Student: The target is an Ap4A hydrolase-like protein of the HIT family, from Candidatus Magasanikbacteria: MECFVCDRIQQIKEGFNPYFVKEYETGYAVIADFQYYRGTTIFLCKEDKEELFQLEPSFKKKFLEEMSIVAEGVFKAFHPKKLNYELLGNSEAHMHWWLIPRYEDDEEPKLPVWYGNPKERFNEQEKPSETTLAELTATLKETLDELFY

The starting design is a 94-residue minibinder: SDLTAYFTPDEVAFHDAILALTQAAVAENPDASEDALIDQLMAELERTNPEMFHKMSKVDLRHVILALIRAIRAGKPNLRDRLFRYMRGFLPIP

Backbone model:
Amino acid sequence: MECFVCDRIQQIKEGFNPYFVKEYETGYAVIADFQYYRGTTIFLCKEDKEELFQLEPSFKKKFLEEMSIVAEGVFKAFHPKKLNYELLGNSEAHMHWWLIPRYEDDEEPKLPVWYGNPKERFNEQEKPSETTLAELTATLKETLDELFY
Amino acid sequence: SDLTAYFTPDEVAFHDAILALTQAAVAENPDASEDALIDQLMAELERTNPEMFHKMSKVDLRHVILALIRAIRAGKPNLRDRLFRYMRGFLPIP
Repeated sequence: MECFVCDRIQQIKEGFNPYFVKEYETGYAVIADFQYYRGTTIFLCKEDKEELFQLEPSFKKKFLEEMSIVAEGVFKAFHPKKLNYELLGNSEAHMHWWLIPRYEDDEEPKLPVWYGNPKERFNEQEKPSETTLAELTATLKETLDELFY
Repeated sequence: SDLTAYFTPDEVAFHDAILALTQAAVAENPDASEDALIDQLMAELERTNPEMFHKMSKVDLRHVILALIRAIRAGKPNLRDRLFRYMRGFLPIP
């Protein structure tokens, strides 16, 4: 029970997490805590598993499919040049996909996200305001809802 | 169970202030709306704990207070542990 992803999922279930966008069969799409790359989204796995091969096969297939659907929504909602997809988990092993929009006007647009200084990406000034967060969540939610109709 | 390990001593003290002020506000205003209580508590925290108040995301702080108000009104046990778990849930996913 000492898991940041599990804590975030519990907040979503209790209805008070403002980063929440949409629930899927295998996961939750949330706006990321830091918006250095605008529209950065996390797809949280409902199963507290550390590796893709530990998931039941049917759940795993759906999880990967739903991650791809959320990624399409992120791309359409925020219009990046490219997405970066990350499933790292060195600090928090409970699986969660990072879906990171990359823009031509990024400081280092050709370099991987992790080549930069993490202190620039992960600081309090990069957390969205209430207004910005509401805009990001609403835009992504509307986009995702349209993908299935 | 030692959720204080995720926070600095100043952060722990700030969380304890949030707990005390929120319990008092709920007790004094049993019929107030959640929004009214949150606005009151945000103002009190800014006045009494300005440095820590200004370091934390206002979105995050408002929603932690919301969760705490709901837990108090529902008679949930272990409010301090609940608050620290709420706070941990707003720490960035590493």

Where do they meet?

Tutor: The binder's fifth helix lies against the target's Phe16, Pro18 and Tyr19. Its sixth helix and tail run past the target's Phe4, Asp7, Arg8 and Gln11 toward Phe34 and His96. All structures and outcomes here are computed, not measured.

Student: The binder's Arg88 forms a salt bridge with the target's Asp7 and touches Met1, Glu2 and Phe4, while Gly89's backbone hydrogen-bonds to Arg8. Would R88H/G89L improve the binder?

Tutor: Probably not; it looks far worse, with no reliable pose. Leucine may crowd the target helix, though the edits aren't separated here. The starting design remains the current lead.

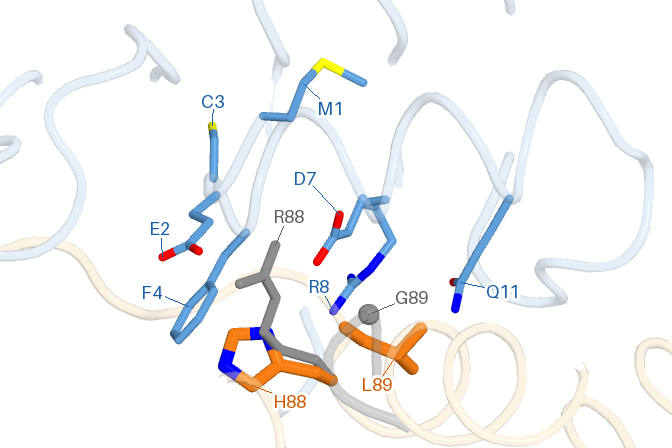
R88H/G89L laid onto the earlier pose near the target's Phe4, Asp7 and Arg8, with old side chains gray, new ones orange and target residues blue. Dashes in these pictures mark polar contacts in a single prediction; the description keeps to bonds found in a majority of the models.

Student: The binder's Leu66 only grazes the target's Phe16. Does L66K make a better or a worse binder?

Tutor: A far worse one, by prediction, and its placement is uncertain. So faint a contact hardly explains that; perhaps leucine supports the binder's own fold, which a charged lysine would upset.

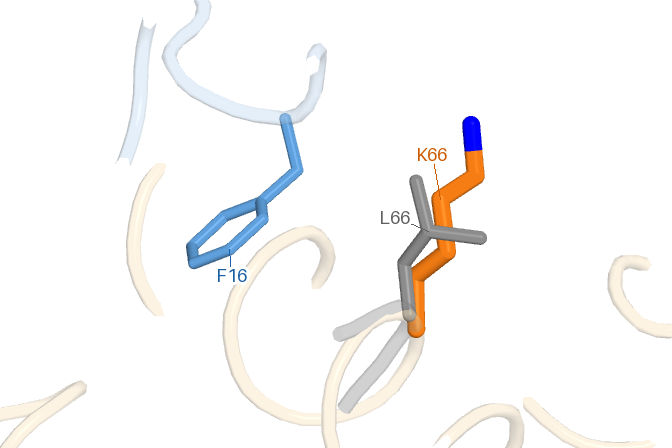
L66K beside the target's Phe16.

Student: In Y6V/G89T/F90Q, Gly89 changes along with Tyr6, which rests on the target's Phe4, and Phe90, which lies against Gln11, Phe16, Pro18 and Tyr19. Is binding lower or higher?

Tutor: Neither; predicted binding is essentially the same, but the pose shifts. Val6 and Gln90 make little contact, while Thr89 meets the target's Asp7 and Arg8 and hydrogen-bonds to Gln11. New hydrogen bonds to the target's Glu124 may offset the losses. The current lead stays.

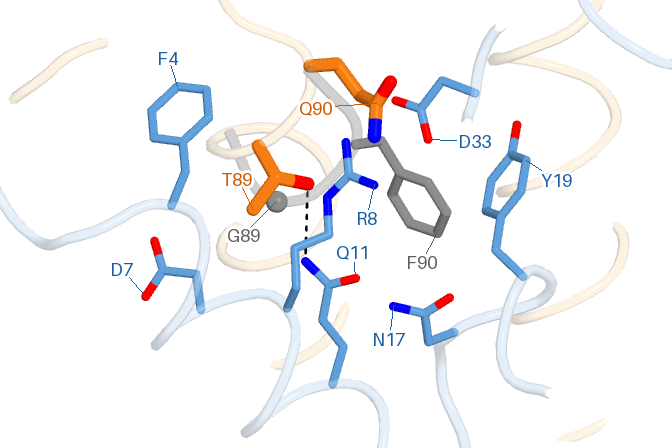
G89T and F90Q near the target's Arg8, Gln11 and Tyr19.

Student: Would Y6D/A67G help? Tyr6 touches the target's Phe4, and Ala67 its Phe16.

Tutor: Probably, yes; it is predicted to be better and becomes the current lead. Asp6 still touches Phe4, while Gly67 hardly reaches Phe16. The binder's Leu66 now packs there, and its Arg82 and Tyr86 gain a salt bridge and a hydrogen bond with the target's Glu14. Removing a methyl group may let the helices settle closer, but neither edit is tested alone.

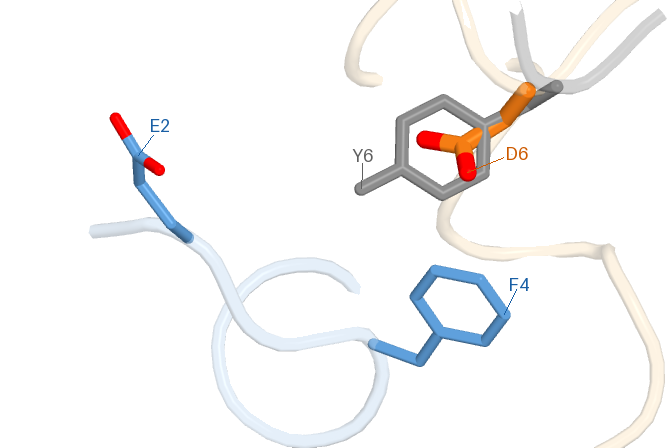
Y6D beside the target's Glu2 and Phe4.

Student: The binder's Arg85 brushes the target's Asp7 and Gln11, and Arg88 pairs with Asp7 and touches Glu2 and Phe4. Is R85K/R88Y better or worse?

Tutor: Far worse in the prediction. Lys85 reaches Phe4, but Tyr88 finds no lasting partner, the pose shifts and the bonds to Glu14 disappear. Losing the link to Asp7 may dislodge the sixth helix.

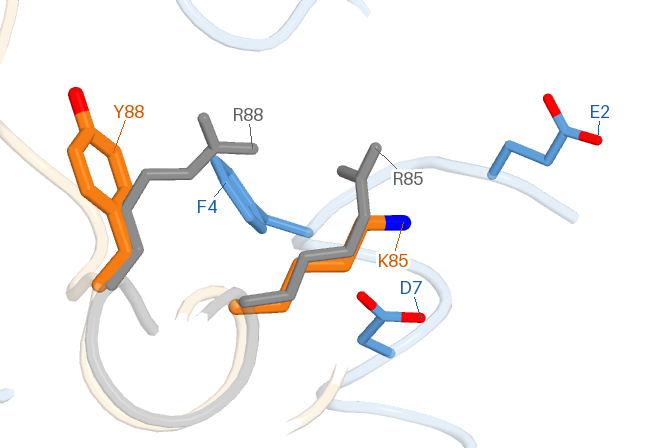
R85K/R88Y near the target's Glu2, Phe4 and Asp7, with the old binder laid onto the new pose.

Student: The binder's Asp6 touches the target's Phe4, and Asp60 bonds to Tyr19 and Lys127. Is binding lower or higher after D6N/D60G?

Tutor: Predicted binding is much lower. Asn6 just skims Glu2 and Phe4, and Gly60 holds nothing. I suspect the missing carboxylate at 60, which supplies both a hydrogen bond and a salt bridge.

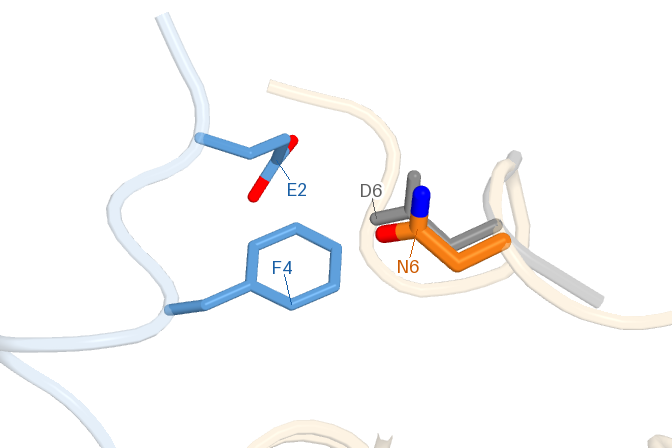
D6N near the target's Glu2 and Phe4.

Student: Would S1R/D60L improve things? The binder's Ser1 has no regular partner, and Asp60 has those same two.

Tutor: Probably not; it looks far worse, and no dependable pose emerges. Leucine is about aspartate's size but cannot make its polar bonds, which again points toward position 60 without isolating it.

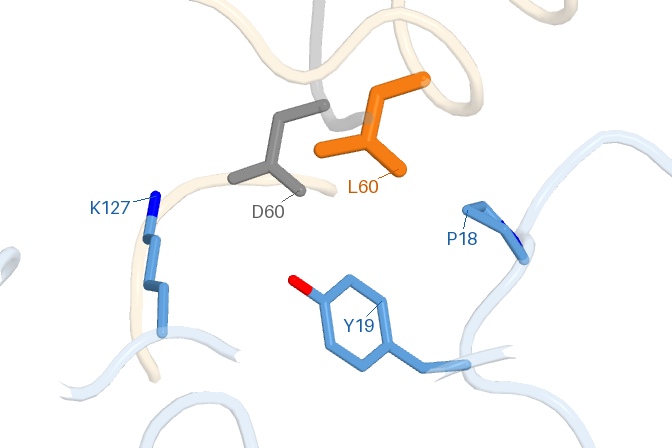
D60L near the target's Pro18, Tyr19 and Lys127.

Student: D60S/G67F/P94L changes Asp60 again, plus Gly67, just short of the target's Phe16, and Pro94, against the target's Phe4, Ser91 and Glu92. Better or worse?

Tutor: Worse, as modelled. Phe67 packs against Phe16 and Leu94 against Phe34, but Ser60 makes no lasting contact and the Glu14 bonds vanish. The new hydrophobic contacts apparently cannot repay the polar losses.

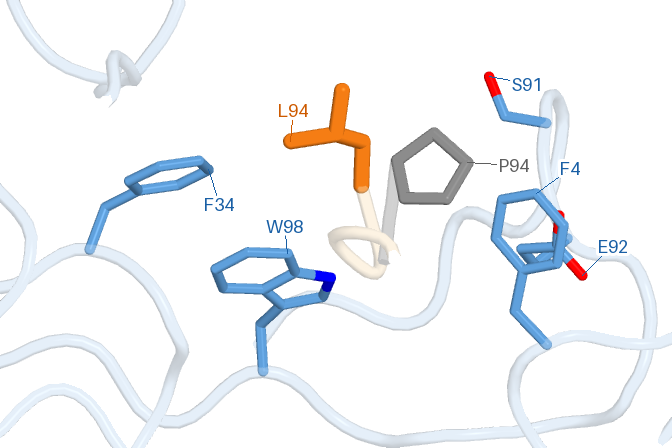
P94L among the target's Phe4, Phe34, Ser91 and Glu92.

Student: The binder's Gly89 bonds to the target's Arg8 through its backbone. Does G89A alone lower or raise binding?

Tutor: It lowers predicted binding. Ala89 keeps that bond and packs against Asp7 and Arg8, but the binder's Pro92 and Ile93 lose hold of the target's Asp33. Even a methyl group seems to displace the tail. Threonine is tolerated here, but in a shifted pose with other edits.

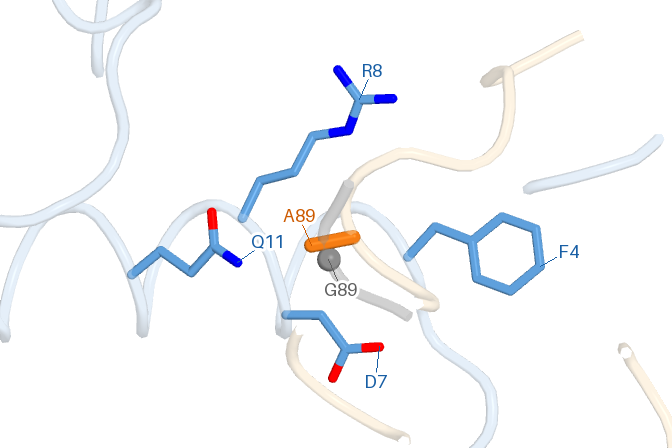
G89A beside the target's Asp7, Arg8 and Gln11.

Student: The binder's Ser57 lightly touches the target's Glu124 and Lys127. Would S57R be an improvement?

Tutor: Probably not; it looks worse. Arg57 hydrogen-bonds to the target's Tyr19 and Pro128 backbone and lies along Lys127, but Asp60 loses its salt bridge to that lysine. The added positive charge plausibly disrupts the pair.

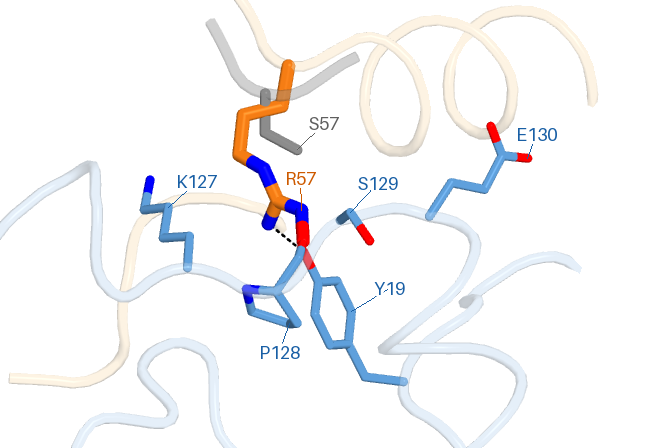
S57R near the target's Tyr19, Lys127 and Pro128.

Student: The binder's Val59 sits against the target's Pro18 and Glu130, Arg62 grazes Glu130, and Arg85 grazes Asp7 and Gln11. Is V59A/R62M/R85Q better or worse?

Tutor: The prediction is far worse, with no trustworthy pose. This mutant trims a packing side chain and removes positive charges near acidic target residues; either could matter.

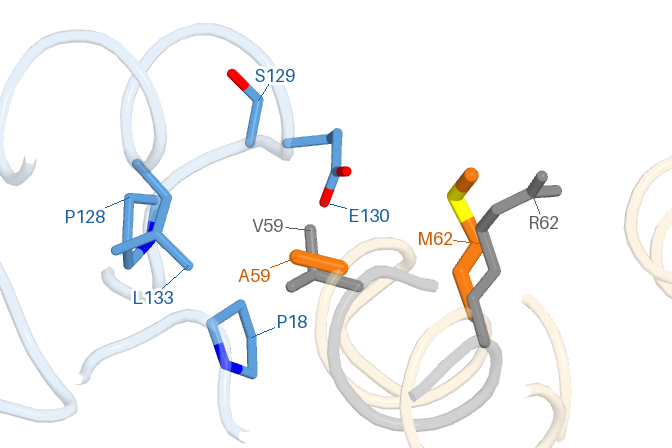
V59A and R62M near the target's Pro18 and Glu130.

Student: Is binding lower or higher after P94Q? The binder's last residue touches the target's Phe4, Ser91 and Glu92.

Tutor: Higher, by prediction, so this mutant becomes the current lead. Gln94 rests against the target's Phe122 instead. This edit stands alone and earns the credit, perhaps because a longer, flexible residue reaches a surface that proline cannot.

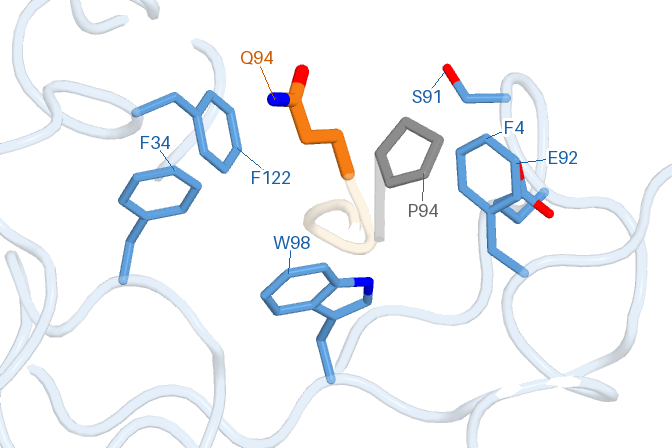
P94Q among the target's Phe4, Ser91, Glu92 and Phe122.

Student: Would D60G/R70Y help? Asp60 holds the target's Tyr19 and Lys127, while Arg70 skims Glu14, Gly15 and Phe16.

Tutor: Probably not; it looks far worse and adopts a different pose. Tyr70 lies against Glu14, and Gly60 scarcely reaches Tyr19. Losing the aspartate's bonds is again the likely cause.

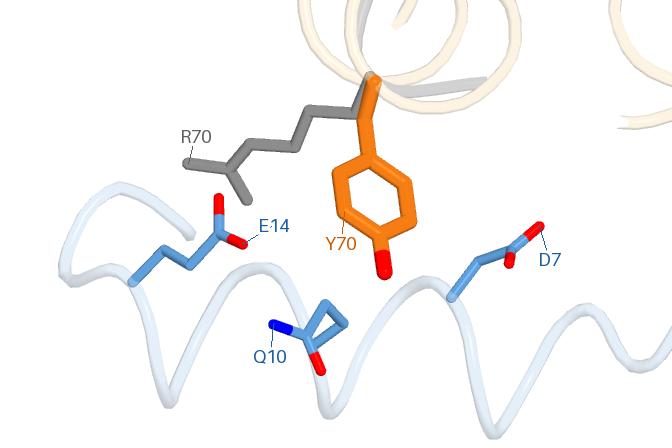
R70Y near the target's Asp7, Gln10 and Glu14, with the old binder laid onto the new pose.

Student: The binder's Ala13 has no regular target contact. Arg88 pairs with the target's Asp7, Leu91's backbone bonds to Arg8, and both touch Phe4. Is A13E/R88H/L91R better or worse?

Tutor: Better in the prediction, making it the current lead. His88 hydrogen-bonds to Asp7 and touches Glu2 and Phe4, Arg91 keeps leucine's contacts, and Glu13 has none. The binder's Arg85 gains salt bridges to Glu2 and Asp7, and its Leu3 meets Glu2. That acidic patch seems better matched, though no single edit can claim the gain. It also makes leucine the likelier problem in R88H/G89L.

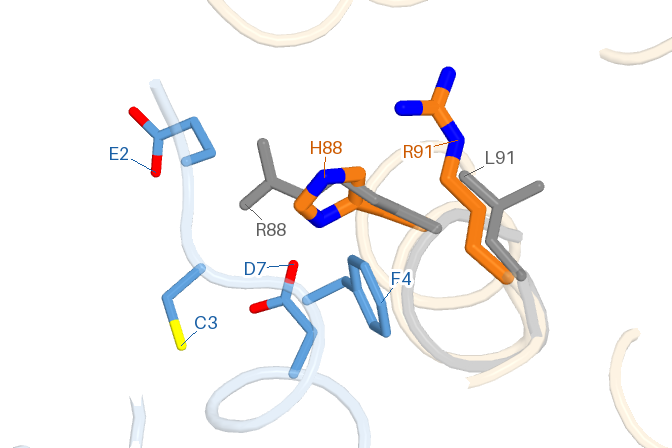
R88H and L91R near the target's Glu2, Phe4 and Asp7.

Student: The binder's Gly67 grazes the target's Phe16. Ile93 nestles among Phe4, Arg8, Ile42, His96 and Trp98 and bonds to Asp33 through its backbone, and Gln94 touches Phe34 and Phe122. Does G67W/I93F/Q94F lower or raise binding?

Tutor: Predicted binding is far lower, although the rings all find partners. Trp67 meets the target's Phe16, Phe93 reaches its Val5 and Leu44, and Phe94 its Trp98 and Trp114. However, the bonds to Asp33 and Glu14 are lost. Glu14 also comes free in the Phe67 mutant, so bulk at 67 may push the sixth helix out of place.

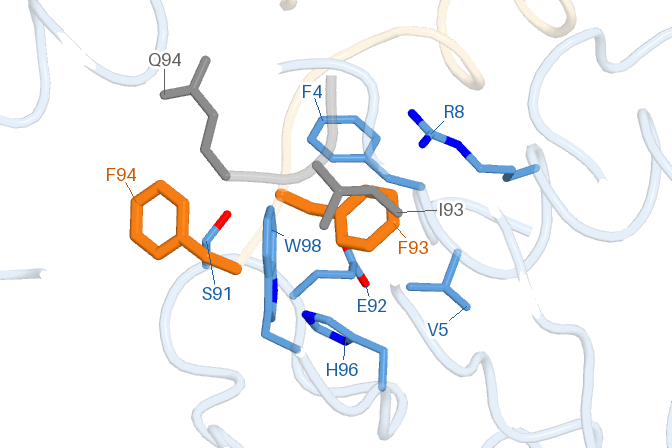
I93F and Q94F among the target's Phe4, Arg8, His96 and Trp98.

Student: Which design is best overall?

Tutor: The one carrying Y6D/A13E/A67G/R88H/L91R/P94Q, predicted to be far better than the start, with a confidently modelled interface: SDLTADFTPDEVEFHDAILALTQAAVAENPDASEDALIDQLMAELERTNPEMFHKMSKVDLRHVILGLIRAIRAGKPNLRDRLFRYMHGFRPIQ

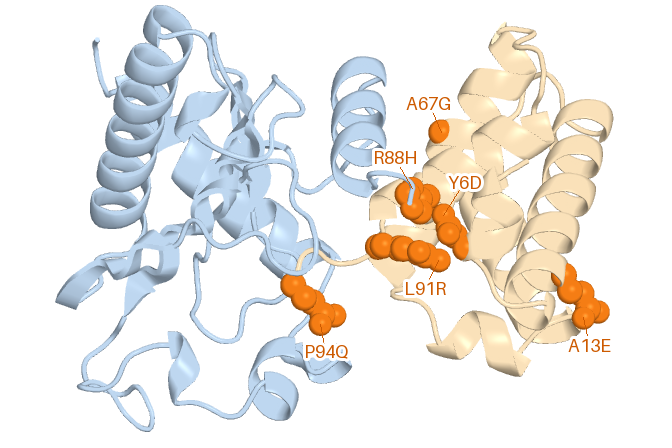
The final complex, with the target pale blue, the binder pale orange and side chains that differ from the start as orange spheres.

Student: What does this target want from a binder?

Tutor: The predictions favor aspartate at binder position 60, facing the target's Tyr19 and Lys127; every mutant replacing it fares worse, though each carries other edits. They favor arginines at 62, 82 and 85 for the target's Glu130, Glu14 and Glu2/Asp7 patch, Tyr86 bonding to Glu14, and histidine or arginine at 88 for Asp7.

The binder's Val59, Leu66 and Phe90 cover the target surface around Phe16, Pro18 and Tyr19. In the tail, the favored design has Ile93 in the pocket by the target's Ile42 and His96, and glutamine at 94 reaching Phe122. Glycine is preferred at 67 and 89.

The predictions argue against lysine at 66, arginine at 57, and added bulk that gains packing at the cost of the bonds to the target's Glu14 and Asp33.